# Tuning a minibinder against a bacterial DsbC/G-domain protein

The target, a bacterial protein containing a disulphide bond isomerase DsbC/G N-terminal domain: MTKKYLAMLVFVLLAGCSSAPSKEQVKESMKKLIPVDFQVVDVRAVSQVPGLVEVVIKAGNQPMVIYMDKKAKYVLSGSLMEVDTKKNLTRETVTKYQTK

The starting binder, 80 residues long: SEAEAIGEFLYNLPVNYAQNQDPENFDDDDDEDDDVSDEELIREILSSPPGSAAATAAFLRLMRRQRRKYKRALRKLLSQ

Predicted complex (target, then binder):
């Protein structure tokens, strides 16, 4: 297998099949709604809820979690709870990014 | 209106932020500066240049205030 085919395969994978928007797409979308200084620190698909994207932003070093669609066109603010366990999955994410 | 919708979103973000904090991870916040209302802070954010220090400071002040309110409410609920 040649190096060209491997590099080609990697490019196709990175460009084609994303289940989450890029940090840049998220930043551009959220700047339209949030007129404060913030940083997008993580963007990932929520495996438990197909089509839902979890976004972590920081304002003044404080992590906040918001949810978006895969194209970063819609935003939802709230808590994601697992019904059977009553776990707050949003809080678990916030805790991972808390500086402590 | 567009401004009203944005203002409601900006108000709800700090509320949701506070509710998703682990209360055991709260730092002690100073009991400062209770004379400014939530509505005044939102007005300052919306009237300030986007990304300005004034808008950001007002937003962070909202976040701290909502954390304090949430921590106080939980203490009352759990102390029964």
């Amino acid at each position: 297998m040649t190096k060209k085919y491997l590099a080609m395969l990697v490019f196709v994978l990175l460009a084609g099949c994303s289940s989450a928007p890029s940090k840049e797409q998220v930043k551009e979308s959220m700047k339209k709604l949030i007129p404060v200084d913030f940083q997008v620190v993580d963007v990932r698909a929520v495996s438990q809820v197909p089509g839902l994207v979890e976004v972590v932003i920081k304002a003044g070093n404080q992590p906040m979690v918001i949810y978006m669609d895969k194209k970063a066109k819609y935003v939802l603010s709230g808590s994601l709870m697992e019904v059977d366990t009553k776990k707050n999955l949003t809080r678990e994410t916030v805790t991972k990014y808390q500086t402590k | 209106s567009e401004a009203e919708a944005i203002g409601e979103f900006l108000y709800n973000l700090p509320v949701n932020y506070a509710q998703n904090q682990d209360p055991e991870n709260f730092d002690d916040d100073d009991d400062e500066d209770d004379d400014v209302s939530d509505e005044e802070l939102i007005r300052e954010i919306l009237s300030s240049p986007p990304g300005s220090a004034a808008a950001t400071a007002a937003f962070l002040r909202l976040m701290r205030r909502q954390r304090r309110k949430y921590k106080r409410a939980l203490r009352k609920l759990l102390s029964q």

The site combines a hydrophobic patch, including target L33, I34, P35, V36 and M64, with polar residues such as Q62, S77, S79, N88 and R91. The binder's first helix lays F9, L10 and L13 on the patch and offers N16, Y17 and N20 for hydrogen bonding. Its third helix brings F59, L60, M63 and R67 to the target strands around Q62.

All structures and outcomes here come from structure prediction, with no binding measured in the laboratory. Each design applies one or more swaps to the parent, meaning the best sequence so far.

## 1. Y70Q

Swapping Y70 for glutamine in the third helix brings a large predicted loss. The tyrosine hydrogen-bonds to target R91, and without it the binder cannot be placed reliably. Glutamine can also form hydrogen bonds, so the ring's reach or bulk may be what matters. The starting sequence remains the parent.

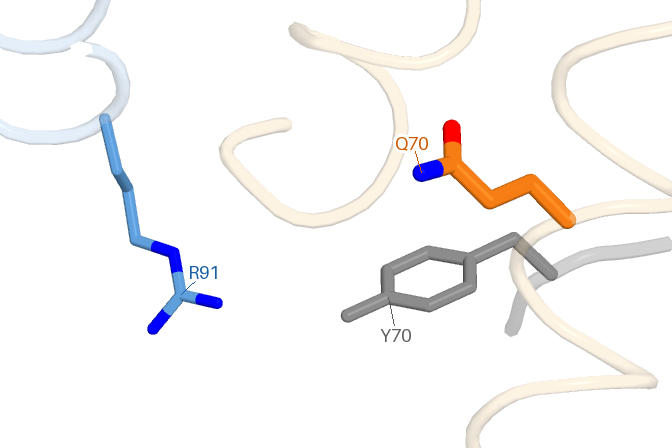
Y70Q beside target R91, with the old side chain in gray, the new one in orange and the target in blue. The close-ups each come from a single predicted structure, whose polar contacts are dashed; some don't hold up in repeat predictions, and the text doesn't count them.

## 2. M63Y

M63Y, also in the third helix, underperforms in silico and is dropped. The methionine rests against target Q62 and M64; tyrosine keeps both contacts and adds a hydrogen bond to Q62. Some packing appears elsewhere, but binder F9 leaves target M30, binder F59 leaves target A59, and binder N16 loses its bond to the backbone of target S77. The rigid ring may fit only by shifting the rest of the interface.

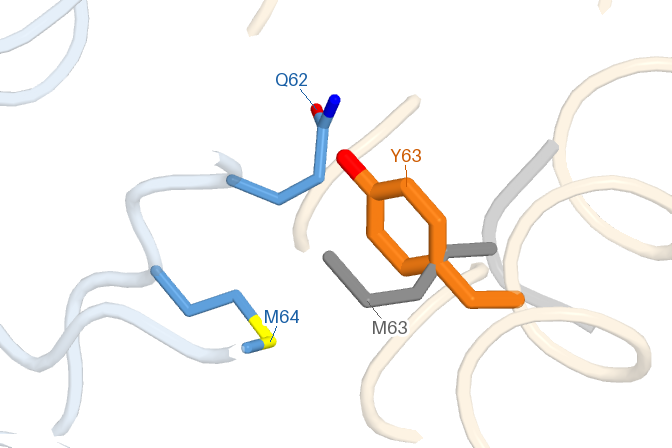
M63Y with target Q62 and M64.

## 3. Q21Y, D22L and E24Q

The loop swaps Q21Y, D22L and E24Q are together disfavored by the calculation. Binder position 21 trades a backbone hydrogen bond to target R91 for packing against target Q98. Position 22 loses its faint contact, and Q24 only grazes target K100. Binder N20 gains packing against target R91 but gives up its bond to the backbone of target G78, which may be part of the cost. The parent stands.

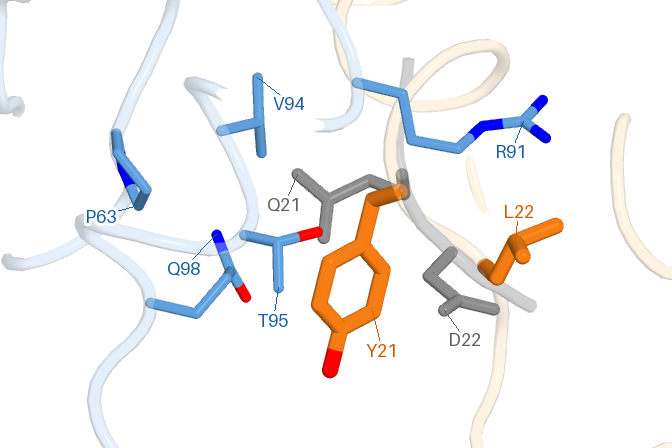
Q21Y and D22L near target R91, V94, T95 and Q98.

## 4. Y17N

With Y17N in the first helix, the design is predicted to bind more tightly. Tyrosine hydrogen-bonds to target Q62 and lies against M64, whereas asparagine keeps only the M64 contact. Binder L10 now reaches target I34, and binder L60 moves from target G60 to Q62. The smaller side chain plausibly lets the helices settle better, outweighing the lost bond. This design becomes the parent.

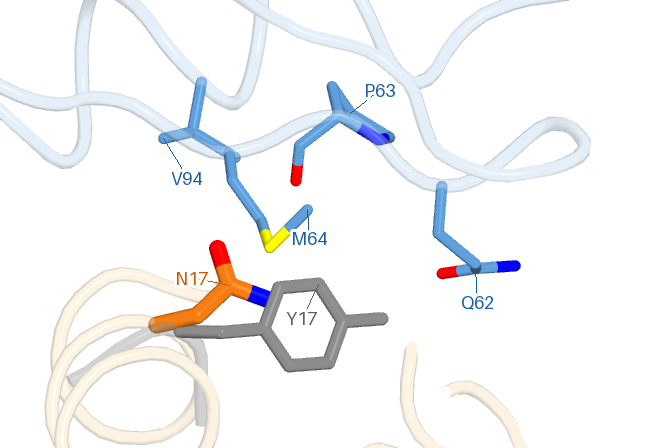
Y17N among target Q62, P63, M64 and V94.

## 5. Q21Y, D22G and P23Q

Combining Q21Y, D22G and P23Q gives a large predicted loss, and none is kept. Binder Q21 hydrogen-bonds to target Q98 in this parent; tyrosine instead lies against target V94 and Q98 and bonds to the P63 backbone. Positions 22 and 23 make little or no contact either way. Despite some gains along the first helix, binder N20 loses its bonds to target G78 and S79. The bulky ring could be responsible, as could a loop loosened by adding glycine and removing proline.

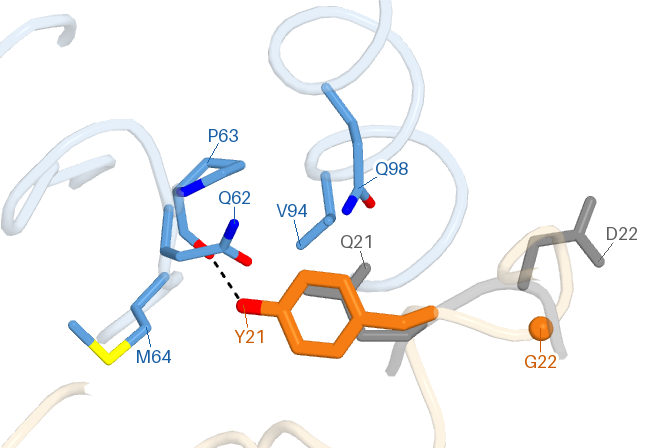
Q21Y and D22G with target P63, V94 and Q98.

## 6. N25L

N25L leaves the prediction essentially unchanged and is not adopted here. In the binder's loop, a hydrogen bond to target Q98 gives way to leucine packing against the same residue. Binder F26 and the backbone of binder D22 also pick up contacts with Q98. In this parent, the gains seem only to balance the lost bond.

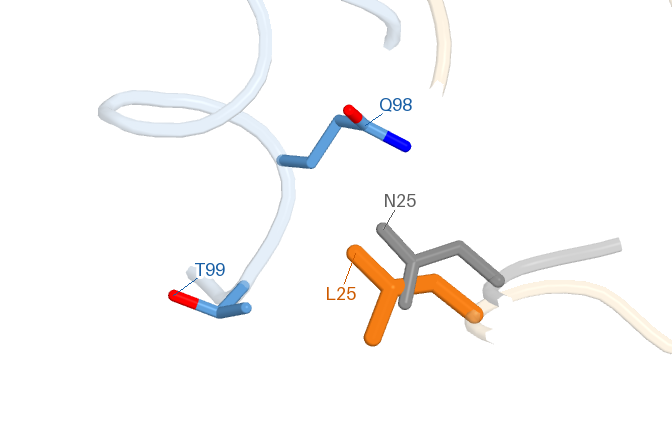
N25L next to target Q98 and T99.

## 7. N16T, I45Y and M63I

The calculation strongly disfavors N16T, I45Y and M63I, one swap in each helix. In the parent, N16 hydrogen-bonds to target S77, I45 brushes target P35 and V36, and M63 lies against target Q62 and M64. The variant yields no trustworthy complex to compare. Threonine and isoleucine branch close to the backbone and suit helices imperfectly, but no single swap can be blamed. All are discarded.

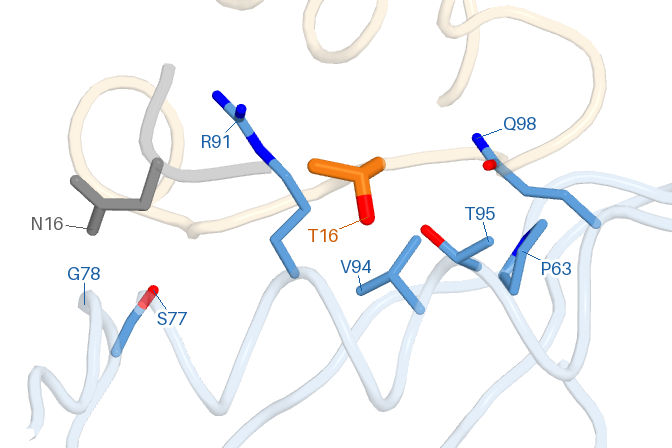
N16T superimposed on the parent's pose, with target residues including S77, G78 and R91.

## 8. F9Y, N16R and M63A

A design carrying F9Y, N16R and M63A is predicted to bind far more weakly, so the parent stays. Its placement is uncertain, leaving only the old contacts as clues. F9Y brings a hydroxyl to the hydrophobic group of target M30, L33, I34 and V75. N16R puts a long, charged chain where a short amide bonds to target S77, and M63A removes most of a side chain that covers target Q62 and M64. Any of these could contribute.

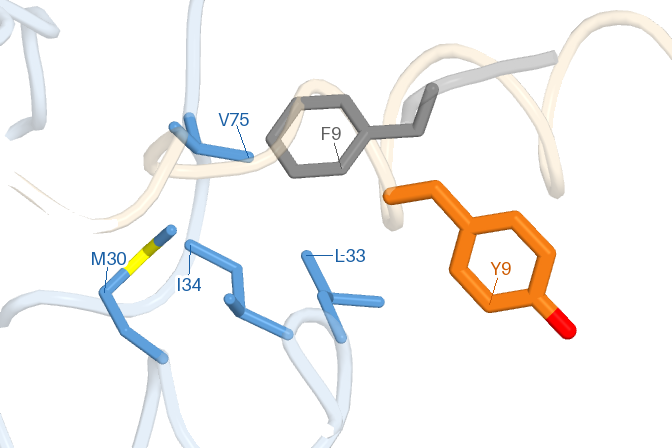
F9Y overlaid on the parent's pose, among target M30, L33, I34 and V75.

## 9. Q21M, D31E and R67Q

Together, Q21M, D31E and R67Q outperform the parent in silico, and all are carried forward. M21 exchanges a hydrogen bond to target Q98 for packing against V94 and Q98. Q67 preserves arginine's bond to target Q62, while position 31 stays clear of the interface. New hydrogen bonds link binder N17 to the target P63 backbone and the binder D22 backbone to target Q98. Flexible, nonpolar methionine looks well suited to this surface, though its contribution is not isolated.

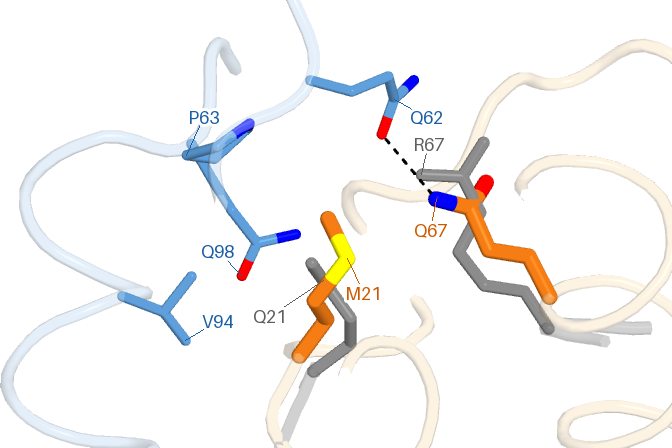
Q21M and R67Q with target Q62, P63, V94 and Q98.

## 10. Q67T

Q67T produces a predicted loss. Glutamine reaches from the third helix to hydrogen-bond with target Q62, whereas threonine finds no lasting partner. Binder M21 also slips off target V94. Since both arginine and glutamine make the bond, threonine is probably too short. The parent keeps Q67.

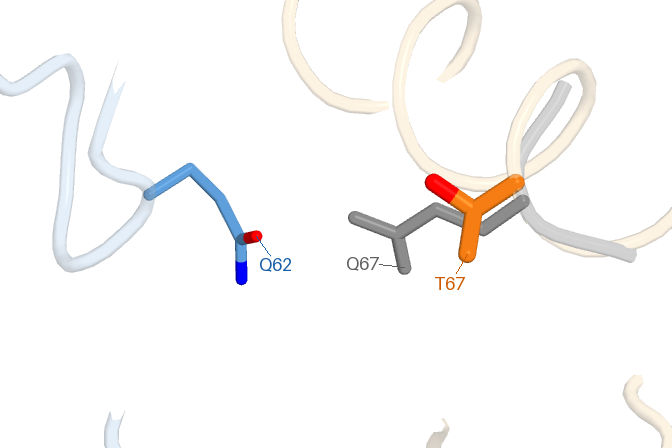
Q67T and target Q62.

## 11. N20Y, D22T and N25L

The swaps N20Y, D22T and N25L underperform by a wide margin in silico and are set aside. The parent's N20 hydrogen-bonds to target S79, N88 and the G78 backbone, while its D22 and N25 meet target Q98. No dependable arrangement emerges for the variant. A tyrosine is unlikely to reproduce the compact network of N20, although the accompanying swaps leave the cause open.

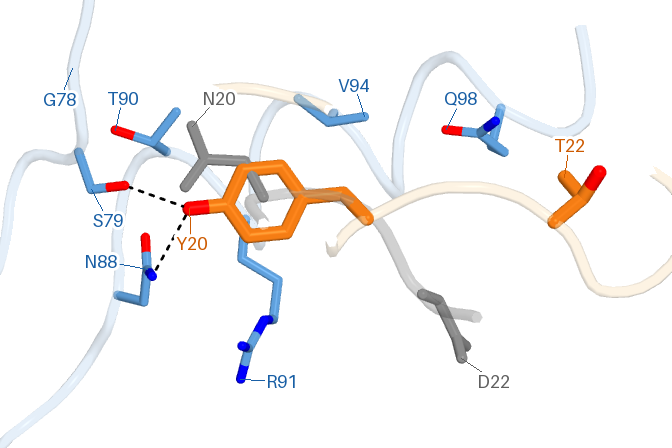
N20Y and D22T near target G78, S79, N88, R91 and Q98.

## 12. N20L, N25Y and Q67N

A large predicted loss follows from N20L, N25Y and Q67N, leaving the parent in place. L20 nestles against target T90, R91 and V94, but its side chain cannot make asparagine's bonds to target G78, S79 and N88. Y25 keeps contact with target Q98 and loses K100, and N67 no longer reaches target Q62. The added packing apparently fails to repay the missing polar contacts, though the swaps cannot be weighed separately.

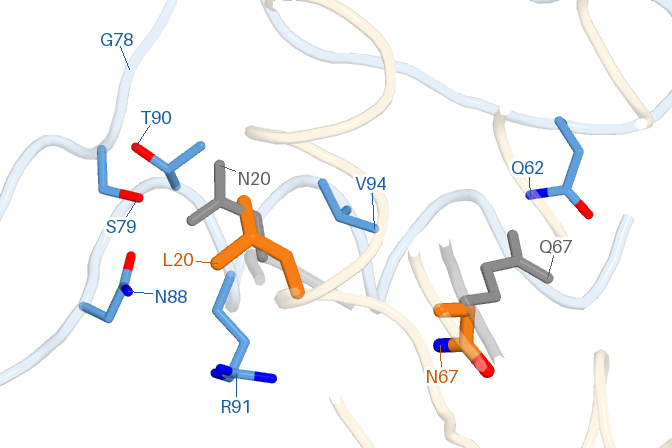
N20L and Q67N with target Q62, G78, S79, N88 and T90.

## 13. N16Y

N16Y alone is heavily disfavored by the calculation. Asparagine hydrogen-bonds to target S77 and sits close against G78; with tyrosine, the binder's position becomes uncertain. The first helix probably passes too near this target loop to admit a ring. A need for a small amide would also fit the losses in the designs containing N16T and N16R. N16 is retained.

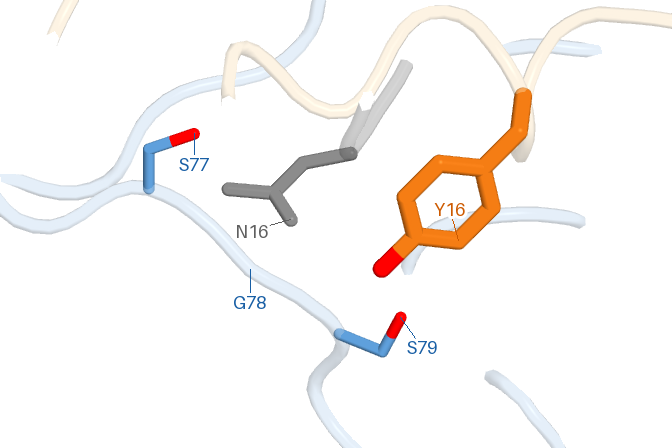
N16Y placed on the parent's pose, beside target S77, G78 and S79.

## 14. N25L

On the current parent, N25L is favored by the calculation and is carried forward. Leucine touches target Q98 and K100, just as asparagine does. Binder M21 gains contact with target P63, and binder N17 adds a hydrogen bond to the target V65 backbone.

The same swap is neutral in design 6, before Q21M, D31E and R67Q arrive. There it costs a hydrogen bond to target Q98, while here asparagine has no such bond to lose, which may explain the difference.

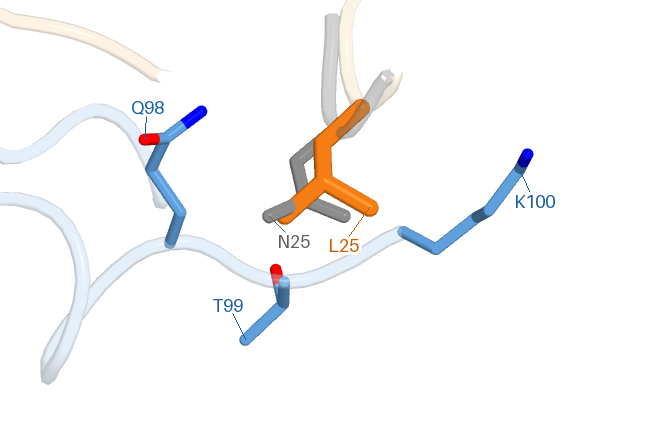
N25L alongside target Q98, T99 and K100.

## 15. D30E

D30E makes no appreciable difference to the prediction. Neither acid engages the target from this binder loop, and the swap lengthens the side chain while preserving its charge. The parent is unchanged.

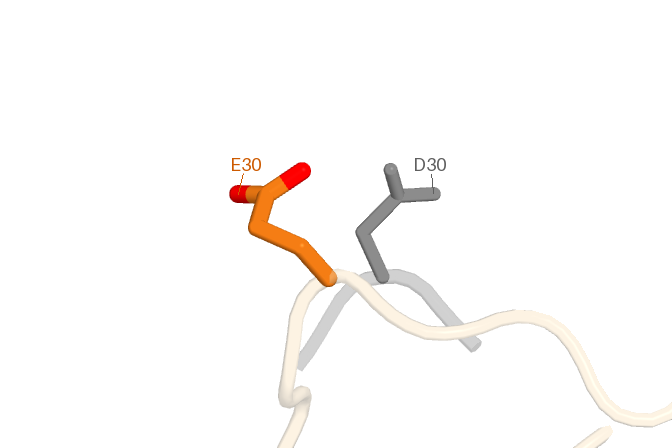
D30E, with no target residue near enough to draw.

## 16. A53S

With A53S, the design is level with the parent in silico. This third-helix position has no persistent target contact as alanine or serine, so the added hydroxyl appears to offer the interface nothing. A53 stays.

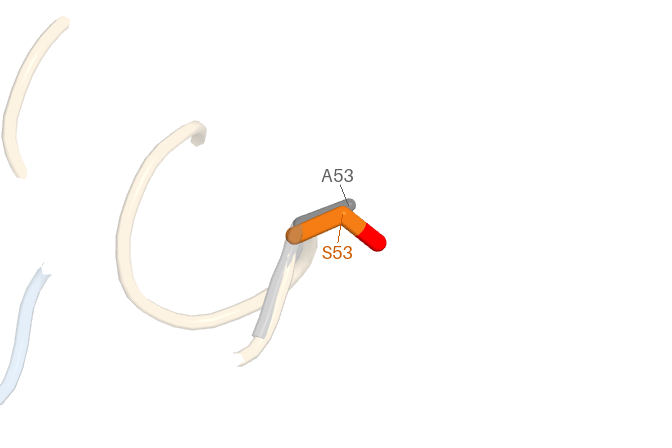
A53S, with no target residue in range.

## 17. D34E

The calculation is indifferent to D34E, and the swap is not kept. This binder loop residue stays off the target in both forms, so a slightly longer acid presumably has little to influence.

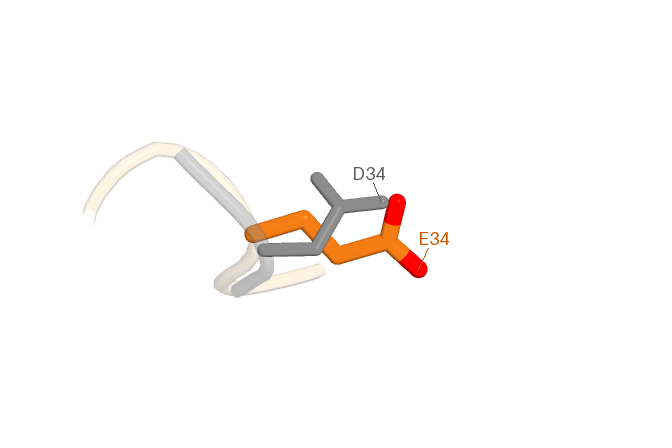
D34E, without any nearby target residue to show.

## 18. K76R

K76R brings neither a predicted gain nor a loss. Near the end of the third helix, one positive side chain replaces another, and neither holds a contact with the target. The parent keeps its lysine.

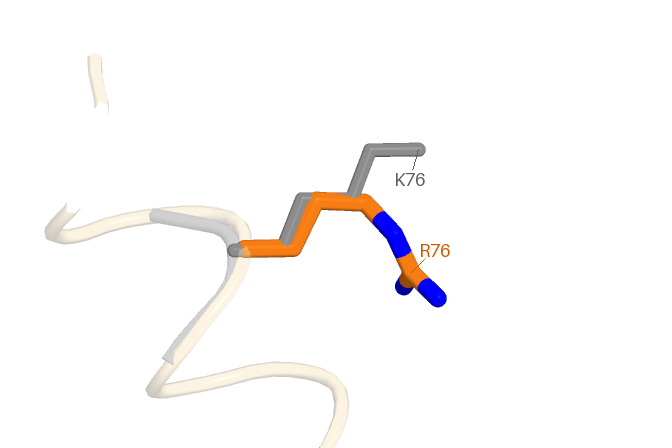
K76R, with the target too distant to be drawn.

## The resulting binder

The best design overall is design 14, carrying Y17N, Q21M, N25L, D31E and R67Q. It far outperforms the starting binder in silico, and its interface is predicted with confidence.

Its sequence: SEAEAIGEFLYNLPVNNAQNMDPELFDDDDEEDDDVSDEELIREILSSPPGSAAATAAFLRLMRRQQRKYKRALRKLLSQ

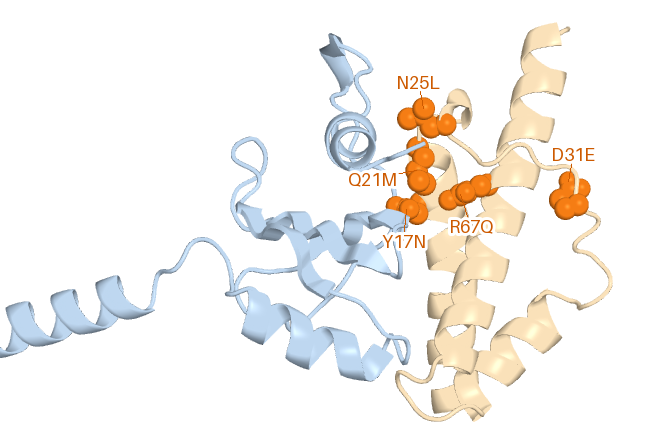
The whole final complex, with the target in pale blue, the binder in pale orange and the side chains that differ from the start as orange spheres.

## What this target wants from a binder

The predictions favor nonpolar cover over the target's hydrophobic patch, supplied by binder F9, L10, L13, I45, F59, L60 and M63. At position 63, flexible methionine is preferred to tyrosine. Binder G51 and T56 add hydrogen bonds to the target backbone at P35 and D37.

The polar contacts favor amides of suitable length. Asparagine fits binder position 16 against target S77, position 17 against the backbone of target P63 and V65, and position 20 among target G78, S79 and N88. Binder position 67 appears to need at least glutamine's reach to meet target Q62. In the binder's loop, the favored combination is nonpolar M21 and L25, lying over target V94, Q98 and K100. Binder Y70 is worth keeping too, although the final contacts do not explain its importance.

The calculations argue against tyrosine at binder positions 16, 17 and 63 and against shortening position 67. Replacing N20 or putting tyrosine at 21 also looks unfavorable, on evidence from combined swaps only. Conservative swaps away from the interface, made alone, offer no predicted benefit.